Recognition of a phage protein by a designed minibinder

The target is a phage protein, or possibly one domain of it: MKYRKKPVEIEAIQFNGNNIQQILEFADSSKLKINGELVIDTLEGEMLVSKNDFVIEGVNGEFYPCKPDIFEKTYERVN

The starting design is a minibinder of 72 residues: QENDFNEFLLYEYKNEDGTITKLLVYAESEDSDDYELFGYRYDKKKKKYIELFRVEIDKKGLEFIIDILKKQ

Predicted starting complex, target first:
């Protein structure tokens, strides 16, 4: 069965390797850990935020990482 | 219990509007393996520092943050 994704707007910030404070202010920091690497605790488990990954705020207010190539295929800038 | 025994200023920087952001590390004890990193910024309307975030961090994570700050 084929499906089409509903159009939604989300907020995201790309982790460039250095902007950790921006990520900490954007995301729910109670779900984050910094154990030598940036980690987000999601419903699917702990997920690493690698350099150039996007941290996305989902429509339900949940935060999760997205690889940059997947992000660019999936989202476009609004405005 | 006050902020001077278990809480250390890690870094501070000047924001675009001239206010200061401070990064502090908190350890429950000297033997703790886990820390919390706090961010505070002066809020001109409230005339006080407000908490921007707090995040769990270990010793290895602290080294990671320090390395990032050195690049600034």
């Amino acid at each position: 069965m084929k499906y089409r994704k509903k159009p939604v707007e989300i907020e995201a910030i790309q982790f460039n390797g250095n902007n950790i404070q921006q990520i900490l202010e954007f995301a729910d920091s109670s779900k984050l850990k910094i154990n030598g690497e940036l980690v987000i605790d999601t419903l699917e488990g702990e997920m690493l935020v690698s350099k150039n990954d996007f941290v996305i705020e989902g429509v339900n207010g949940e935060f999760y990482p997205c690889k940059p190539d997947i992000f660019e295929k999936t989202y476009e800038r609004v405005n | 219990q006050e902020n001077d025994f278990n809480e250390f200023l890690l870094y501070e920087y000047k924001n675009e509007d001239g206010t200061i952001t401070k990064l502090l590390v908190y350890a429950e004890s000297e033997d703790s393996d886990d820390y919390e990193l706090f961010g505070y910024r002066y809020d001109k309307k409230k005339k006080k520092y407000i908490e921007l975030f707090r995040v769990e961090i270990d010793k290895k994570g602290l080294e990671f943050i320090i390395d990032i700050l050195k690049k600034q």

Every structure and outcome described here is a computed view of the interface, not a laboratory measurement.

The binder meets the target mainly through its fourth strand. Binder E56 and the nearby loop residue D58 form backbone-to-backbone hydrogen bonds with target I34, while the backbone of binder R54 bonds to target S29. Binder L52, F53, V55 and I57 cover a surface running from a target helix (Q21, L24, E25) to a target strand (L32, K33, I34). To the sides, binder Y13 hydrogen-bonds to target Q21, and I65 and I68 of the binder's helix rest against target I20 and N18.

1. The first variant is L23K/F53L. Binder L23, on the second strand, has no stable target contact, while F53 lies against target Q21 and L24. This binder is predicted to be far weaker than the starting design. No reliable bound arrangement emerges, so the loss of the aromatic ring and the added charge both remain possible causes.

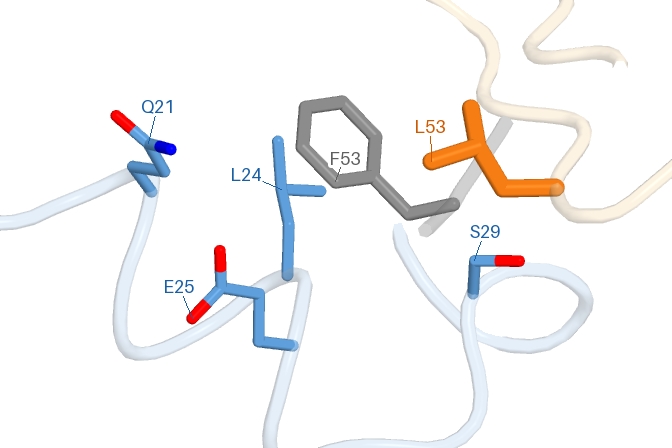
F53L beside target Q21, L24, E25 and S29, with the old side chain gray, the new one orange and target residues blue. Dashes in these pictures mark polar contacts in a single prediction; the text counts only contacts that most of the models share.

2. T21N/V55N replaces binder T21, which grazes target Q21, and V55, which sits among target L24, L32, K33 and I34. Predicted binding is looser than for the starting design. The binder cannot be placed with confidence, plausibly because a polar amide is costly to bury in that largely hydrophobic patch.

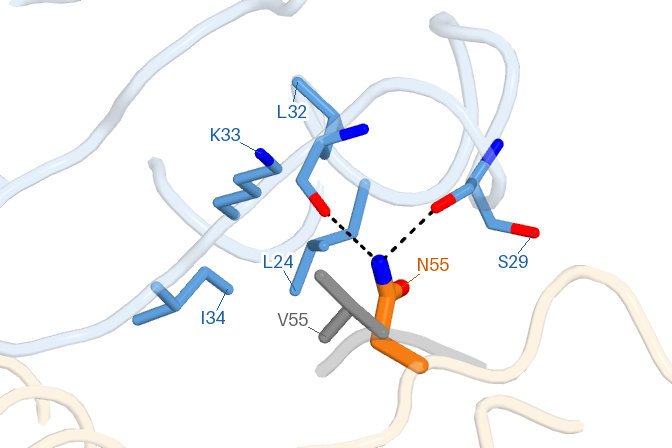
V55N with target L24, S29, L32, K33 and I34.

3. L37E/E56R alters binder L37, a third-strand residue with no lasting target contact, and E56, whose backbone pairs with target I34. The substitutions leave predicted binding about the same. R56 keeps the pairing despite the reversed charge. Binder E37 and L23 now reach target Q21, perhaps offsetting the loss of Y13's bond to that residue and of I65's contact with target I20.

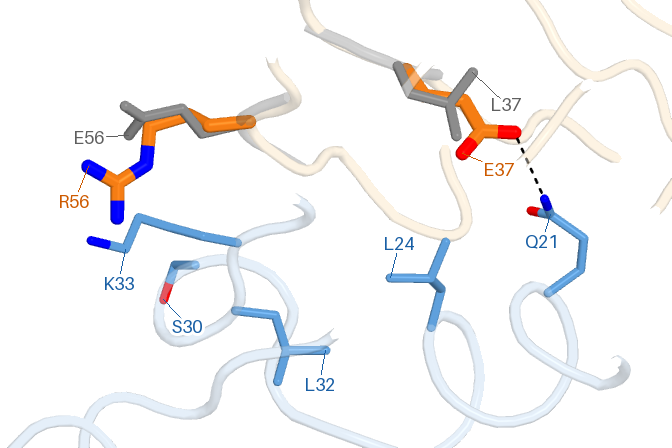
E56R and L37E with target Q21, L24, S30, L32 and K33.

4. R54S changes the binder residue whose backbone bonds to target S29. The result is a binder of comparable predicted strength to the starting design. Serine makes the same bond, which suggests that the arginine side chain contributes little.

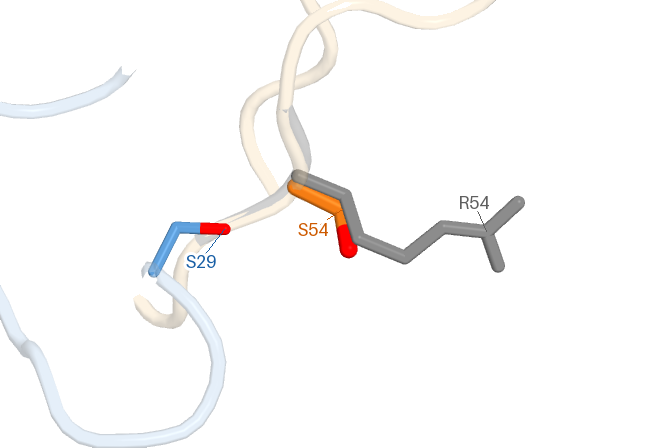
R54S beside target S29.

5. L52M/E56D replaces binder L52, which leans on target E25, and shortens E56, the backbone partner of target I34. In the prediction, this variant is probably indistinguishable from the starting design. M52 only brushes E25 and D56 keeps the pairing, so close packing at binder position 52 appears dispensable here.

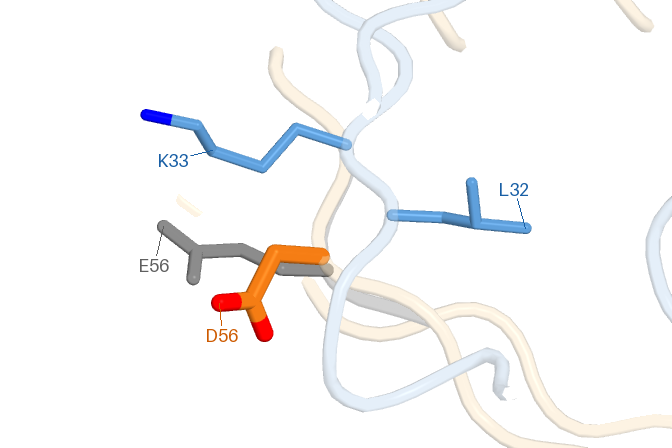
E56D beside target L32 and K33.

6. I57W puts tryptophan where binder I57 touches target I34. This substitution sharply reduces predicted binding. No dependable complex is found, and the likely reason is that the bulky indole cannot fit beside the paired strands.

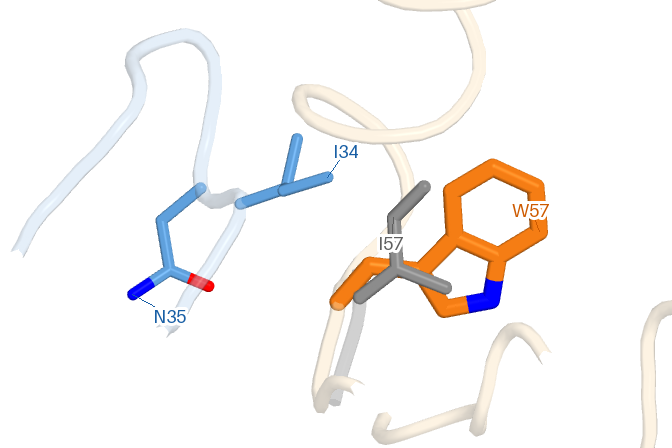
I57W beside target I34 and N35.

7. D58N/I65V changes binder D58, which pairs with target I34 and touches N35, and binder I65, which contacts target I20. This binder is predicted to be stronger than the starting design and becomes the best design so far. N58 retains the aspartate's contacts, while V65 meets target I34 in place of I20. Either removing a charge at the interface or repacking the helix could account for the gain.

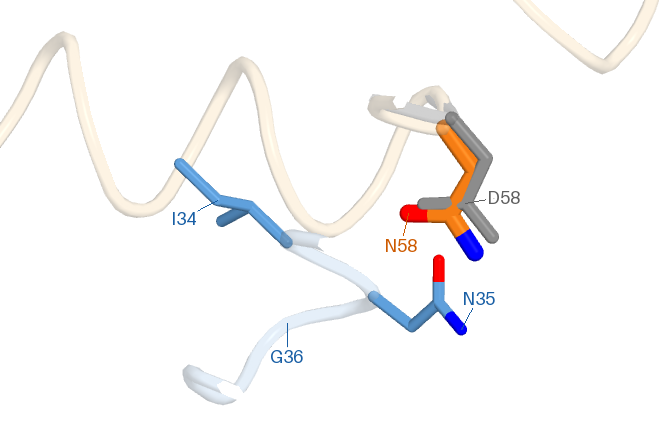
D58N with target I34, N35 and G36.

8. R54L/V55M alters binder R54, bonded through its backbone to target S29, and V55, nestled against target L24, L32, K33 and I34. Modelled binding is far looser than for the best design so far, and no trustworthy placement results. Since position 54 tolerates serine, crowding by the longer methionine at 55 is the likelier cause, though it is not tested alone.

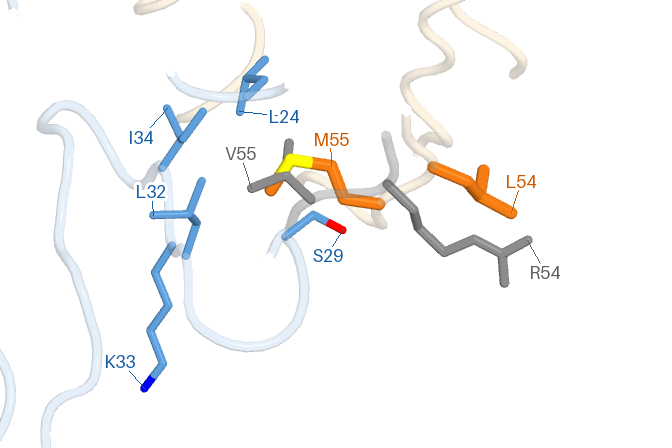
V55M and R54L with target L24, S29, L32, K33 and I34.

9. F64M replaces a ring on the binder's helix that touches target I20, I34 and G36. The substitution boosts predicted binding and is carried forward. M64 still meets I20 and G36 but leaves I34. The contacts alone do not explain the gain, although a flexible side chain may settle more easily against the target loop.

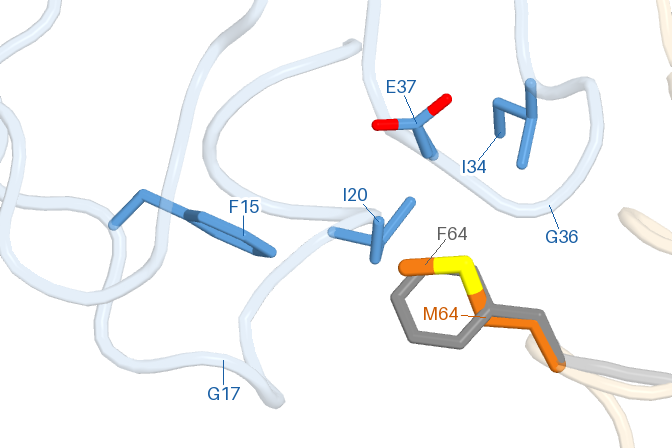
F64M with target F15, G17, I20, I34, G36 and E37.

10. L23Y/R54A changes binder L23, which has no consistent target partner, and R54, with its backbone bond to target S29. The new binder is computed to be stronger than the best design so far, and both substitutions are kept. A54 preserves the backbone bond, and Y23 both lies against target Q21 and hydrogen-bonds to it. Binder N15 and T21 also engage Q21, while binder R41 forms a salt bridge with target E25. In exchange, Q21 loses its bond to binder Y13 and its contact with F53, and binder M64 leaves target I20. A glutamine amide can both donate and accept hydrogen bonds, so this new network is a plausible source of the gain, though alanine may contribute.

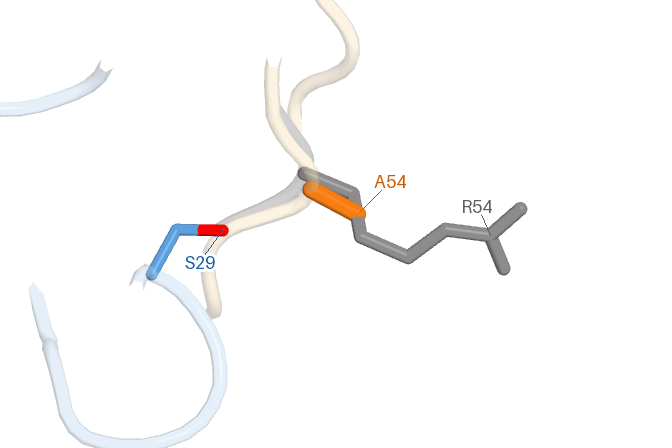
R54A beside target S29.

11. D34E/L37F alters binder residues in a loop and the third strand, neither in regular contact with the target. Expected binding is looser than for the best design so far. E34 makes no stable contact, F37 reaches target L24, and binder F53 picks up target E25. However, binder N15, T21 and Y23 lose interactions with target Q21, and the added packing apparently fails to compensate.

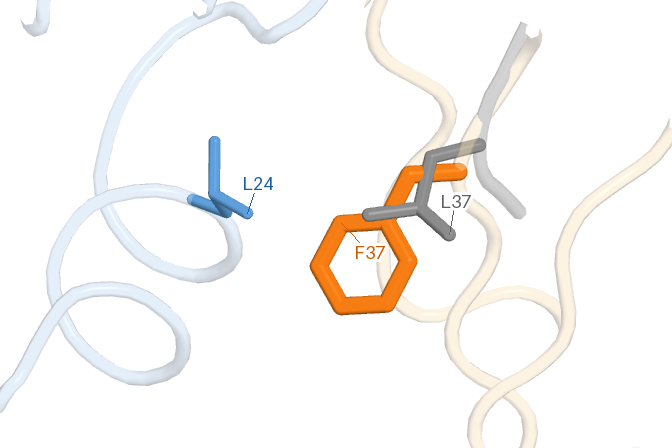
L37F beside target L24.

12. F53Y/Q72F changes binder F53, which now rests on target L24, and the terminal Q72, which hydrogen-bonds to the backbone of target N18. Together they greatly reduce predicted binding. Y53 bonds to target Q21 and spreads across L24 and E25, but the earlier Q21 network breaks up, and F72 finds no stable partner. Both losses may matter.

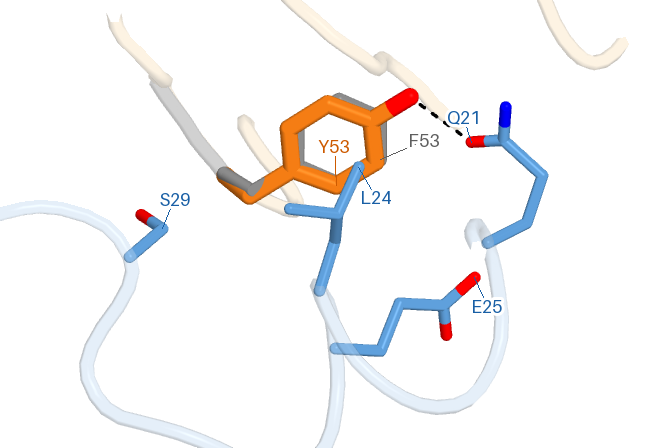
F53Y with target Q21, L24, E25 and S29.

13. F53S/E56M replaces binder F53, on target L24, and E56, which touches target K33 and pairs with I34. This binder is predicted to be much weaker than the best design so far. S53 scarcely reaches target L24 and S29, M56 keeps only the backbone pairing, and the Q21 network is disrupted. Serine is probably too small to cover L24, and the lost K33 contact may add to the cost.

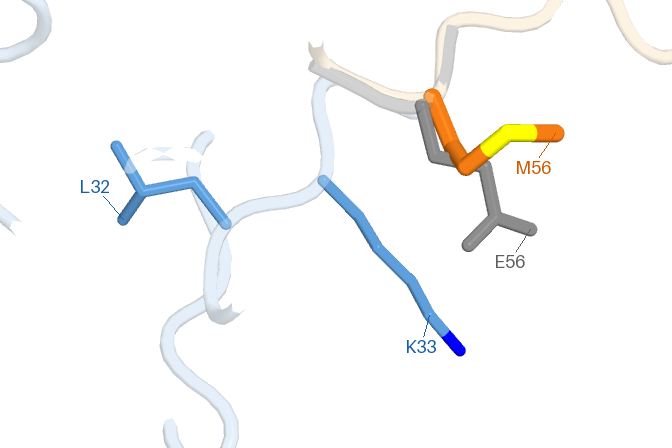
E56M beside target L32 and K33.

14. Y23T/F53M exchanges the binder rings that meet target Q21 and L24, respectively. Computed binding is far looser than for the best design so far. M53 still touches L24, but binder positions 15, 21 and 23 let go of Q21, and R41 loses its salt bridge. Threonine seems too short to stand in for tyrosine, and new contacts from binder Y11, Y13 and V55 apparently do not make up the difference.

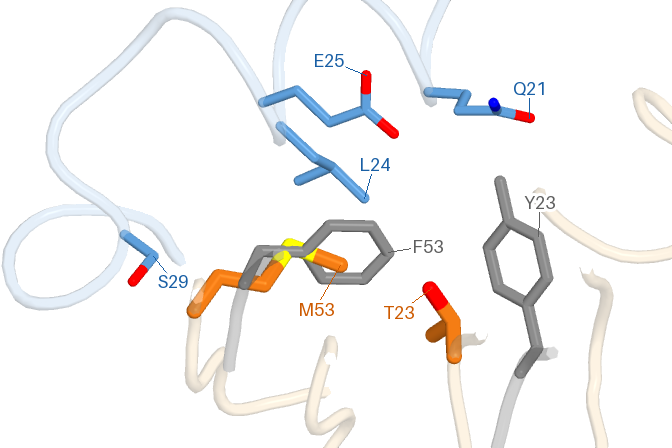
F53M and Y23T with target Q21, L24, E25 and S29.

15. I57M/N58D changes binder I57, against target I34, and restores aspartate at position 58, which pairs with I34 and touches target N35. The substitutions reduce predicted binding. Both positions keep their contacts, and D58 even adds hydrogen bonds to target N35 and G36. Farther away, binder Y13, Y23 and F53 engage target E25 as the Q21 network comes apart, suggesting a shift in seating that outweighs the local gains.

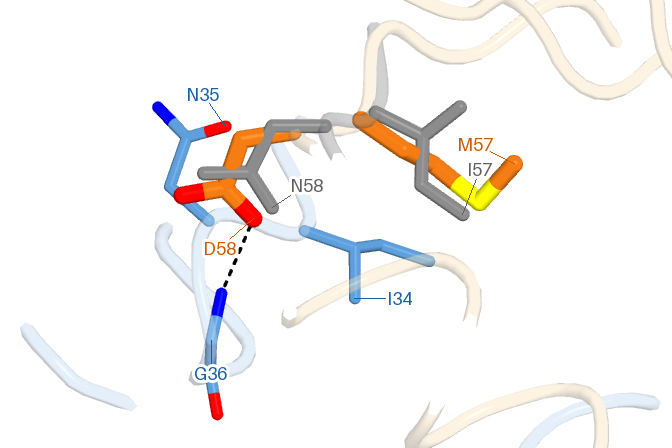
N58D and I57M with target I34, N35 and G36.

16. F53Y, now alone, adds a hydroxyl to the binder ring lying on target L24. This binder is predicted to be weaker than the best design so far. Y53 keeps L24 and bonds to target Q21, and binder M64 regains target I20, but N15, T21 and Y23 lose interactions with Q21. The hydroxyl may compete with them for the glutamine. The larger drop in variant 12 implies that Q72F carries a cost of its own.

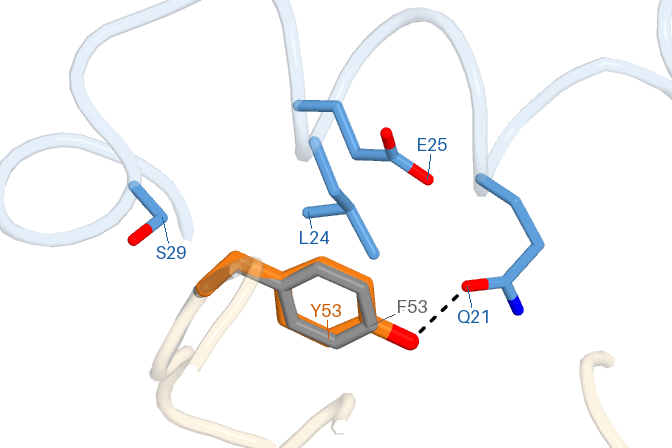
F53Y near target Q21, L24, E25 and S29.

17. F53L/K60R alters binder F53, on target L24, and the helix residue K60, which skims target N35 and G36. The pair strongly reduces predicted binding. L53 touches target L24 and E25, while R60 only grazes G36. Binder Y13 and Y23 bond to target Q21 and E25, respectively, but the N15 and T21 contacts and the R41 salt bridge disappear. F53L, shared with variant 1, is the likelier cause, although neither variant isolates it.

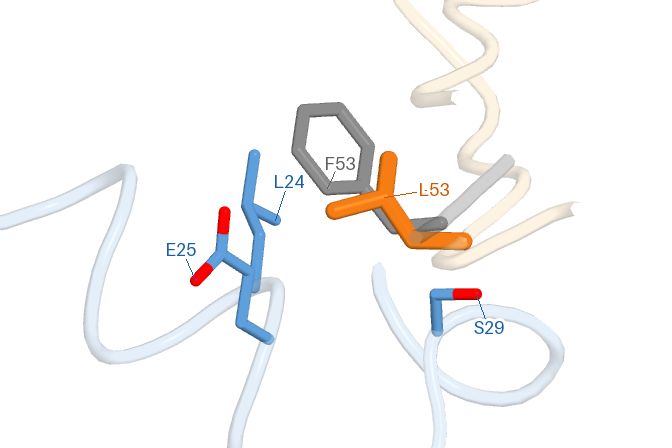
F53L with target L24, E25 and S29.

The best design overall is variant 10, which carries L23Y/R54A/D58N/F64M/I65V. Its interface is modelled with confidence, and it is predicted to bind far better than the starting design.

Its sequence is: QENDFNEFLLYEYKNEDGTITKYLVYAESEDSDDYELFGYRYDKKKKKYIELFAVEINKKGLEMVIDILKKQ

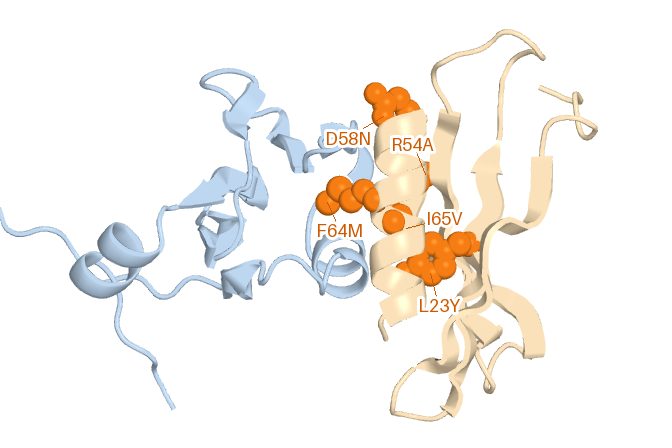
The whole final complex, with the target pale blue, the binder pale orange and the side chains that differ from the start as orange spheres.

For this target, the predictions favor a binder strand that bonds through its backbone to target S29 and I34 and presents closely fitting hydrophobic side chains. These are phenylalanine at binder position 53 for target L24, valine at 55 for target L24, L32 and I34, and isoleucine at 57 for target I34. Binder positions 54 and 56 act mainly through the backbone and allow more variety.

Around that core, the predictions favor polar partners for the target helix: binder N15, T21 and Y23 around target Q21, and binder R41 opposite target E25. They also favor neutral N58, flexible M64 and compact V65 in the binder, with Q72 bonding to the backbone of target N18.

The changes to avoid are tryptophan at binder position 57, tyrosine at 53 and, on the evidence of paired substitutions, other replacements of F53 or a polar or longer side chain at 55. Once the network around target Q21 is in place, every variant that disturbs it is predicted to bind less well, whatever contacts it gains elsewhere.